The surface this binder covers is a mostly helical patch on an antibiotic biosynthesis monooxygenase from Streptomyces, where a few nonpolar side chains lie between acidic residues and a group of arginines. The binder is an 83-residue minibinder that meets it with its second, third and fourth helices.

The target sequence: MGDMSNRPNAAERATPTALPEPPYYAAIFTSLRTDAASDTGPDDPDGYARTAERLSRLVRDIPGFLGEDFAHTPGGLAVSIAYFSDLAGIERWREHPDHLAAKRRGRARWYERYAIHIARVEQHHEFSRPV

The starting binder: SPNLTPEEREFTRQVDEAAERAMEKAKAQGKEVKSLDDLFDPVEEDPLVAAAFEAAENGDEEGRRKLKLIVQALREYLARLNQ

This is the structural model for those sequences.
Amino acid sequence: MGDMSNRPNAAERATPTALPEPPYYAAIFTSLRTDAASDTGPDDPDGYARTAERLSRLVRDIPGFLGEDFAHTPGGLAVSIAYFSDLAGIERWREHPDHLAAKRRGRARWYERYAIHIARVEQHHEFSRPV
Amino acid sequence: SPNLTPEEREFTRQVDEAAERAMEKAKAQGKEVKSLDDLFDPVEEDPLVAAAFEAAENGDEEGRRKLKLIVQALREYLARLNQ
Repeated sequence: MGDMSNRPNAAERATPTALPEPPYYAAIFTSLRTDAASDTGPDDPDGYARTAERLSRLVRDIPGFLGEDFAHTPGGLAVSIAYFSDLAGIERWREHPDHLAAKRRGRARWYERYAIHIARVEQHHEFSRPV
Repeated sequence: SPNLTPEEREFTRQVDEAAERAMEKAKAQGKEVKSLDDLFDPVEEDPLVAAAFEAAENGDEEGRRKLKLIVQALREYLARLNQ
């Protein structure tokens, strides 16, 4: 199981997360999911969606967490980006018991393959179309 | 933690033994252990550690507590290696 914090929260439409001035860090999780992770049916029989939702709530409590972005092409790649103020925040999340357990389950059931990249963000720019 | 029960202290010693076995395997394979992740993967194969993961996956609070102990033990093990 990779980083399940890649689900958008249910109350918001997908939009780039607002972030402070750099530097900060991005943990980039890119994955290709199995059928088990894609079949969330009415009752989420494999538990992928429930697990992702739980992890998304838990990561917000990790000291240093700044926000996240997520995108998924059905049948294709999913990309989750979790932003932290420092590397220690990424380490705290990586070692979280619920996250560890979910990652092991994901390696066994939910991902065909994945990669994670840790990057330091040096610059950012934001644009919003005027209303 | 200074407040570990005798059972928790024994569990931590057993995790240390699993880490030693994982390290011996890594050395035999020519793998360098540089981070907690490098140690976690082989340690997860240990039956004691695997049982803690399975219990935590099923929502067992004792399993979740054991995973915290495992993280603490492995972090301390790695720190001793990297002085």

Every structure and change in binding here is computed, not measured. Each candidate is made from the best design so far, called the parent, and compared with it.

What's your call on F53->L/K68->L: keep, cut, or indifferent? Cut; predicted binding worsens. In the parent, F53 on helix 3 rests against the target's L100, A101 and R104, while K68 on helix 4 lies against target P97. The candidate has no reliable docked position, so its contacts cannot tell us which edit hurts.

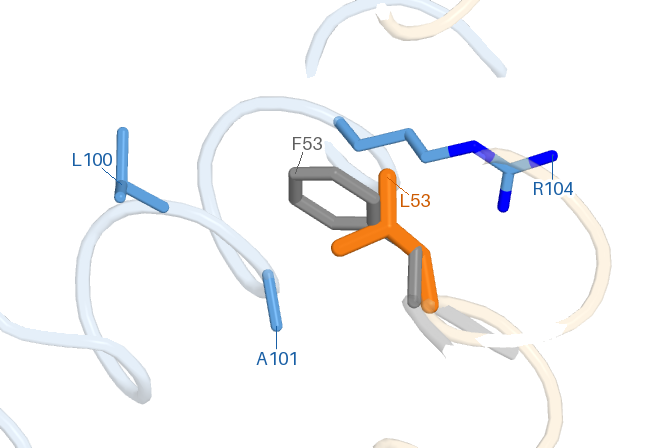
F53->L beside target L100, A101 and R104, with the old side chain gray, the new one orange and target residues blue. Only one of the repeated predictions is pictured each time, with dashes for its possible hydrogen bonds; only those that persist from model to model count as bonds in the text.

Would you expect D41->E/R64->K to destabilise the complex? No, it is predicted to be stabilised, and both edits carry forward. On helix 2, the longer E41 settles against target R107, which aspartate only grazed. On helix 4, K64 keeps the salt bridge to target D98 and adds packing against P97 and D98, though it remains near the target's positive R54. Either closer fit could explain the gain.

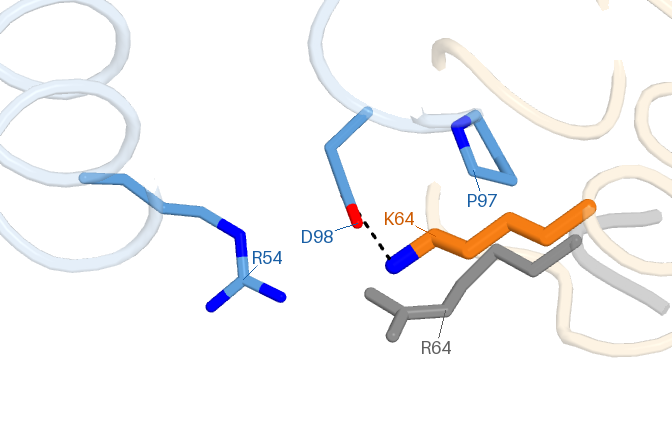
R64->K with target R54, P97 and D98.

What's the binding verdict on K68->P/V71->N? Unfavorable: weaker predicted binding. The two positions still touch target P97 and E95, respectively, but binder E57 loses its packing on target A101, and binder K64 its packing on P97 and D98. Proline lacks the backbone hydrogen a helix relies on, so it may distort helix 4, although the asparagine could contribute too.

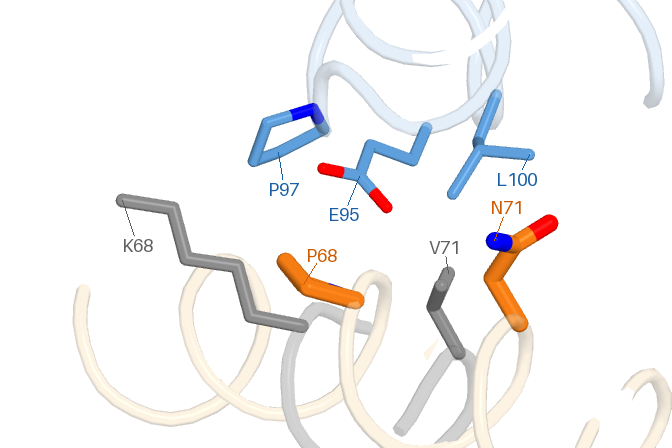
K68->P/V71->N with target E95, P97 and L100.

Keep or cut R75->K, or does it not matter? Keep; modelled binding improves, making this the parent. The lysine on helix 4 preserves arginine's salt bridge to target E95 and also packs against it. The slimmer side chain may fit better while supplying the same charge.

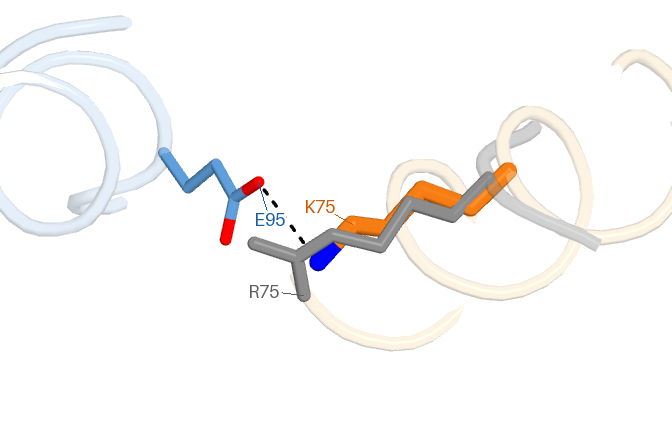
R75->K with target E95.

Is F53->L/E57->D likely to destabilise the complex? Yes, the prediction is a large loss of stability. L53 touches target R104 but misses L100 and A101. Also on helix 3, D57 gives up glutamate's packing on target A101 and R105 and moves its salt bridge from R104 to R105. Helix 4 loses contacts with target P97 and D98, and new salt bridges from helix 2 apparently cannot compensate.

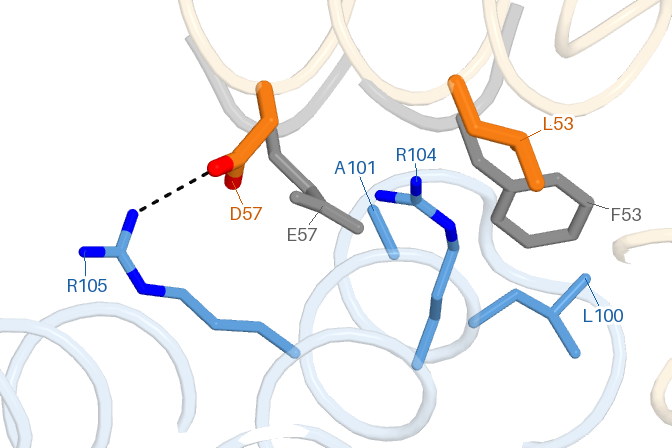
F53->L/E57->D with target L100, A101, R104 and R105.

What's the verdict on E57->K/L67->V? Unfavorable: much weaker predicted binding, with no dependable placement on the target. The lysine puts a positive charge where glutamate lay between target R104 and R105, and valine shortens a helix 4 side chain that touched target P97. Repulsion and lost packing are both plausible causes.

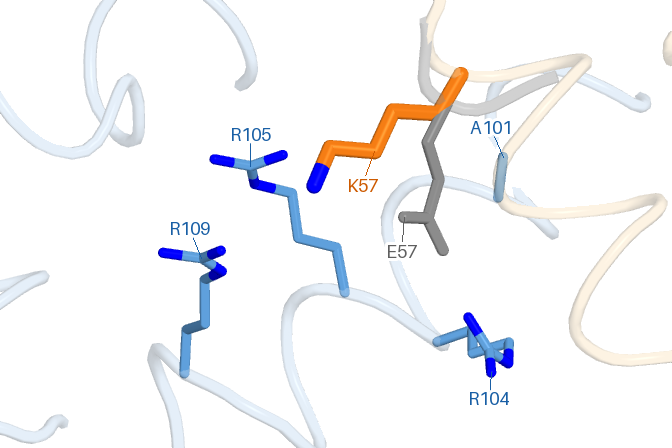
E57->K laid onto the parent's pose, with target A101, R104, R105 and R109.

How would you call E44->L/F53->W? Cut; computed binding worsens sharply, and the bound arrangement is uncertain. Leucine on helix 2 cannot replace E44's salt bridge to target R107, and tryptophan may be too bulky for the phenylalanine's site. This candidate cannot separate the two effects.

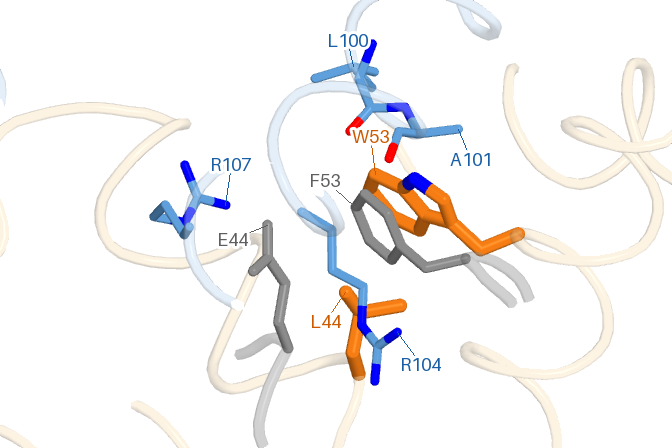
E44->L/F53->W with target L100, A101, R104 and R107.

Would F53->M/E57->D destabilise the complex? Yes, severely, according to the prediction. M53 reaches target L100 and R104 but not A101, while D57 touches A101 and pairs with R105. Helix 4 again loses contacts with target P97 and D98 as helix 2 gains others. That suggests the binder shifts, perhaps because a flexible chain seats it less well than a flat ring.

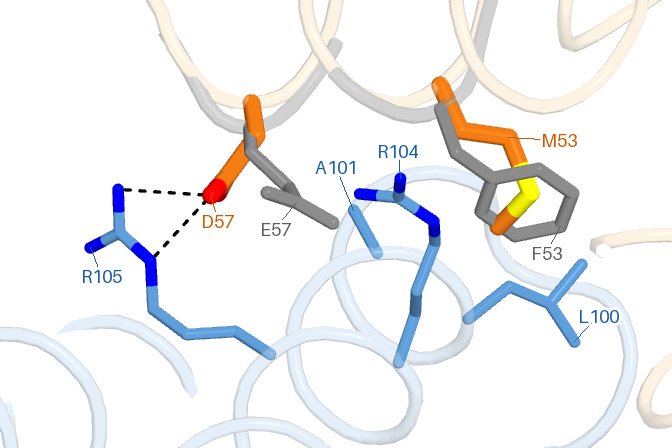
F53->M/E57->D with target L100, A101, R104 and R105.

Where does the verdict fall on E44->M? Unfavorable: binding is expected to weaken. Methionine still lies against target R104 but cannot form the salt bridge to R107. Binder E41, F53 and E54 each lose a contact as well, so that charge pair probably helps hold its surroundings in place.

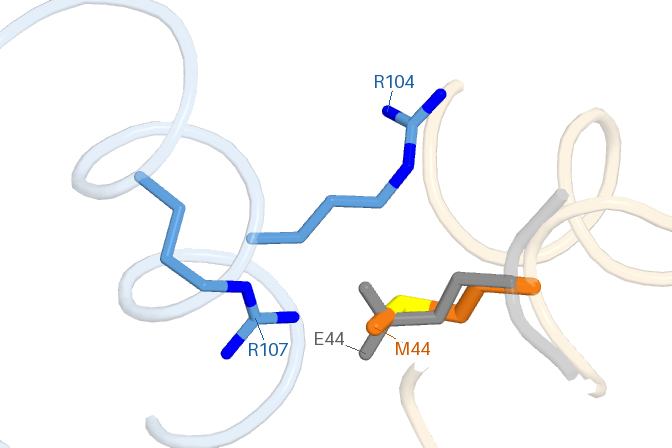
E44->M with target R104 and R107.

Would you keep E57->D on its own? Keep it; predicted binding improves, and the edit joins the parent. The shorter acid retains packing on target A101 and R105 and switches its salt bridge from R104 to R105, which may suit its reach. Since the same edit on the same parent fared badly alongside F53->L or F53->M, those losses point to replacing the phenylalanine.

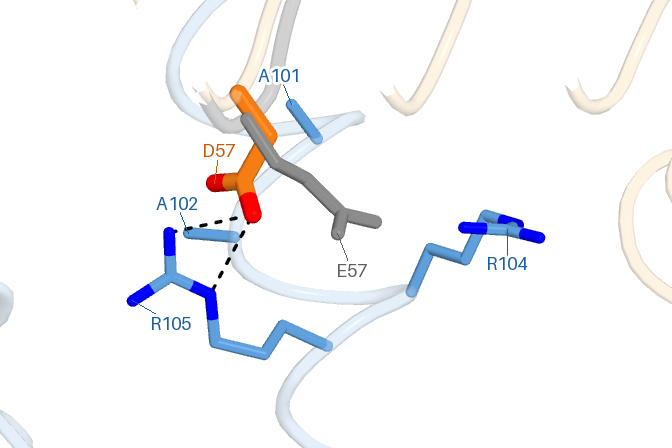
E57->D with target A101, A102, R104 and R105.

Should L36->V/E54->F destabilise the complex? Yes, the modelled complex is less stable. On helix 2, L36 only brushed target E95, and valine makes no lasting contact. On helix 3, F54 trades a salt bridge with target R104 for a glancing touch, which looks the likelier cost.

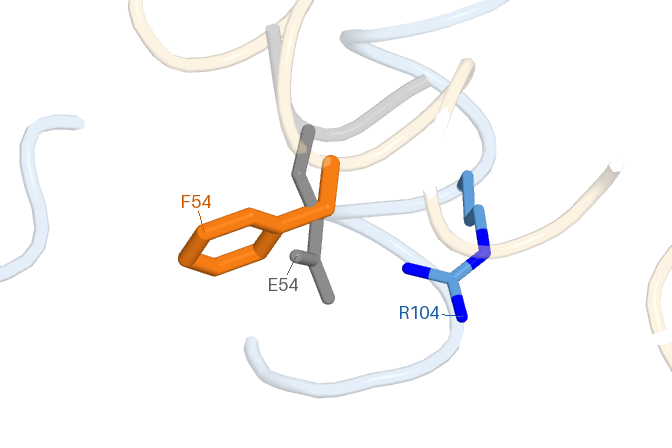
E54->F with target R104.

What's the binding verdict on D57->N? Unfavorable: far weaker predicted binding. Asparagine keeps the packing on target A101 and even hydrogen bonds to its backbone, but loses both the salt bridge and the packing with R105. As the side chains are nearly the same size, letting go of that arginine is the probable cause.

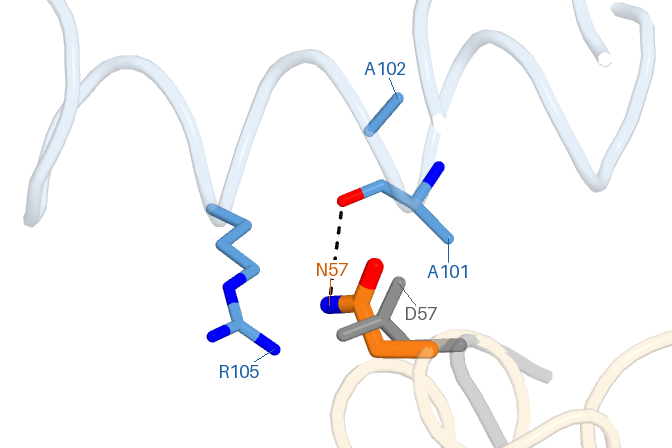
D57->N with target A101, A102 and R105.

Keep, cut, or indifferent for F40->I/K68->I? Keep; computed binding improves, and both edits carry forward. On helix 2, I40 has less contact with target L100 than phenylalanine did, while neighboring binder E41 gains a salt bridge to target R107. I68 still meets target P97, now with a wholly nonpolar side chain that should suit the proline ring. Either edit could be responsible.

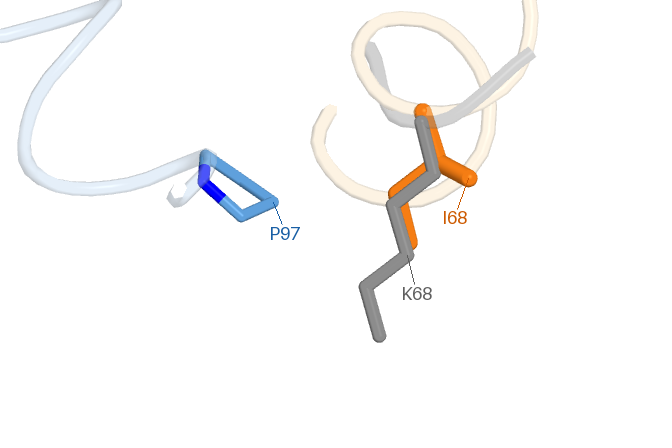
K68->I with target P97.

Do you expect E41->D/A50->E to destabilise the complex? Yes, predicted stability drops steeply. D41 keeps the salt bridge to target R107 but no longer packs against it, and E50 on helix 3 gains a salt bridge to target R104. The contacts do not explain so large a loss, but they do show that an extra salt bridge is no guarantee.

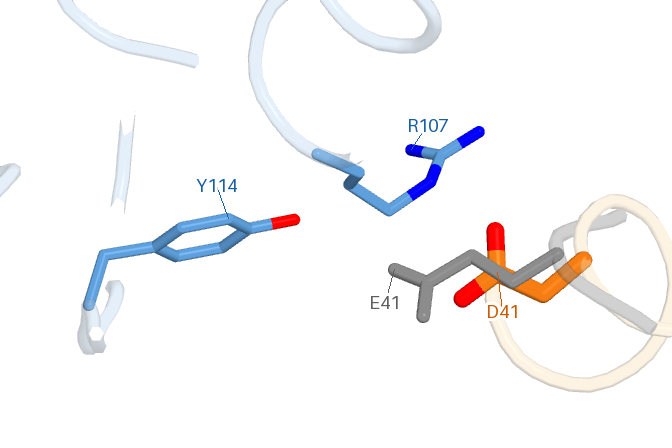
E41->D with target R107 and Y114.

How does binding fare with L36->N/F53->A? Unfavorably: it is predicted to be much weaker, and no trustworthy pose emerges. In the parent, L36 leans on target E95, and F53 on target L100 and R104. Alanine removes the whole ring and asparagine makes a nonpolar position polar, so lost packing is a reasonable guess.

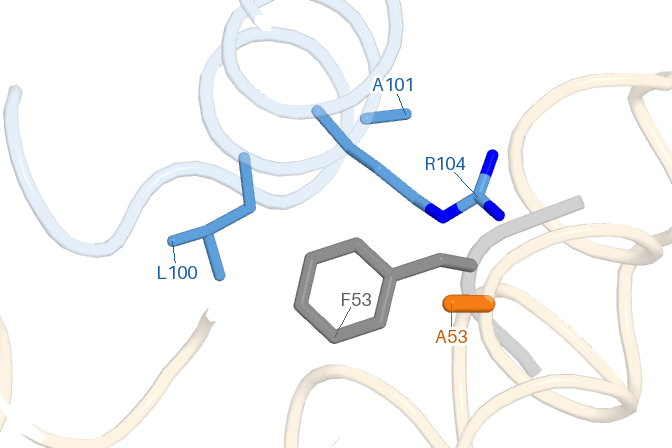
F53->A with target L100, A101 and R104.

What's your call on A50->K/F53->D? Cut; expected binding worsens greatly, and the binder cannot be placed with confidence. Lysine brings a positive charge near target R104, while aspartate puts a negative one where the ring covered target L100. Both could be costly, the first through repulsion and the second because a charge is hard to bury.

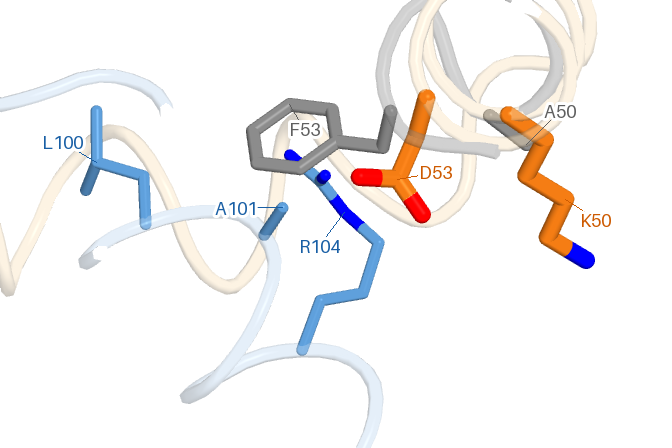
A50->K/F53->D with target L100, A101 and R104.

Would E32->K destabilise the complex? No, predicted stability stays about the same, and the parent is retained. This binder loop position makes no sustained contact with the target with either charge, which probably explains the indifference.

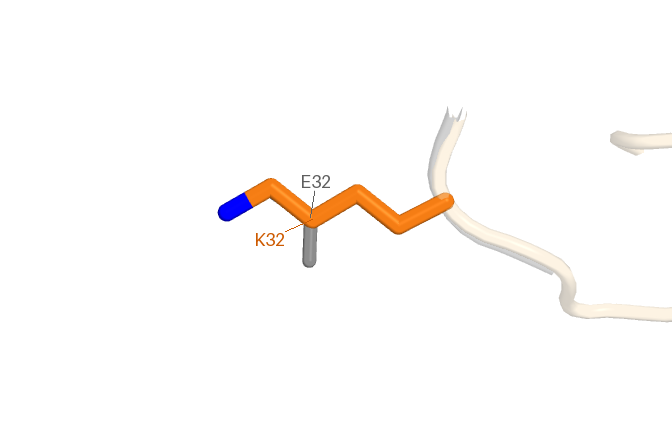
E32->K, with no target residue close enough to draw.

What's the verdict on P42->V/D57->Y? Favorable: stronger predicted binding, and both edits are kept. Tyrosine gives up the salt bridge but, unlike asparagine, stays engaged with target R105. It hydrogen bonds to the target's T51 and R105 and packs against A101, R105 and W110. Binder E44 also gains a backbone hydrogen bond with target R104, and binder L67 reaches target A101. Position 42 stays clear of the target, but removing a proline from helix 2 could help indirectly, so tyrosine cannot take sole credit.

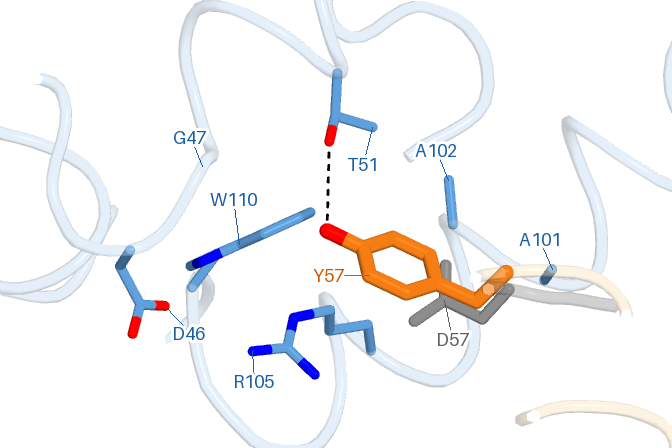
D57->Y with target T51, A101, R105 and W110 among the surrounding residues.

That candidate is the best design overall. It carries F40->I/D41->E/P42->V/E57->Y/R64->K/K68->I/R75->K, has a confidently modelled interface, and is predicted to bind far better than the start.

Its sequence: SPNLTPEEREFTRQVDEAAERAMEKAKAQGKEVKSLDDLIEVVEEDPLVAAAFEAAYNGDEEGKRKLILIVQALKEYLARLNQ

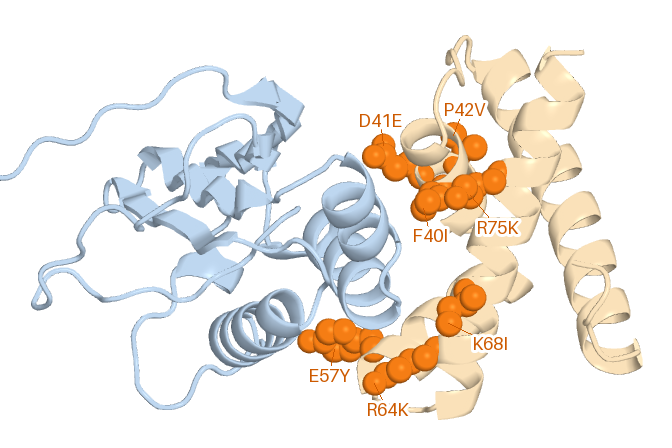
The whole final complex, with the target pale blue, the binder pale orange and the side chains that differ from the start as orange spheres.

So what does this target want from a binder? At the center, the predictions favor phenylalanine at binder position 53, against target L100, A101 and R104. Position 57 does best with a side chain that holds on to target R105: aspartate improves on glutamate, and the best design uses a tyrosine that also reaches target T51 and W110. Nonpolar binder residues L67 and I68 cover target P97.

Around that center, the predictions favor complementary charges on side chains that also pack. Binder glutamates at 41, 44 and 54 face the target's R104 and R107, while binder lysines at 64 and 75 meet its acidic D98, E91 and E95. They argue against replacing F53, removing the acid at 44 or putting asparagine at 57. On the less direct evidence of paired edits, they also discourage losing the acid at 54, placing lysine beside target R104 and R105, and putting proline into helix 4.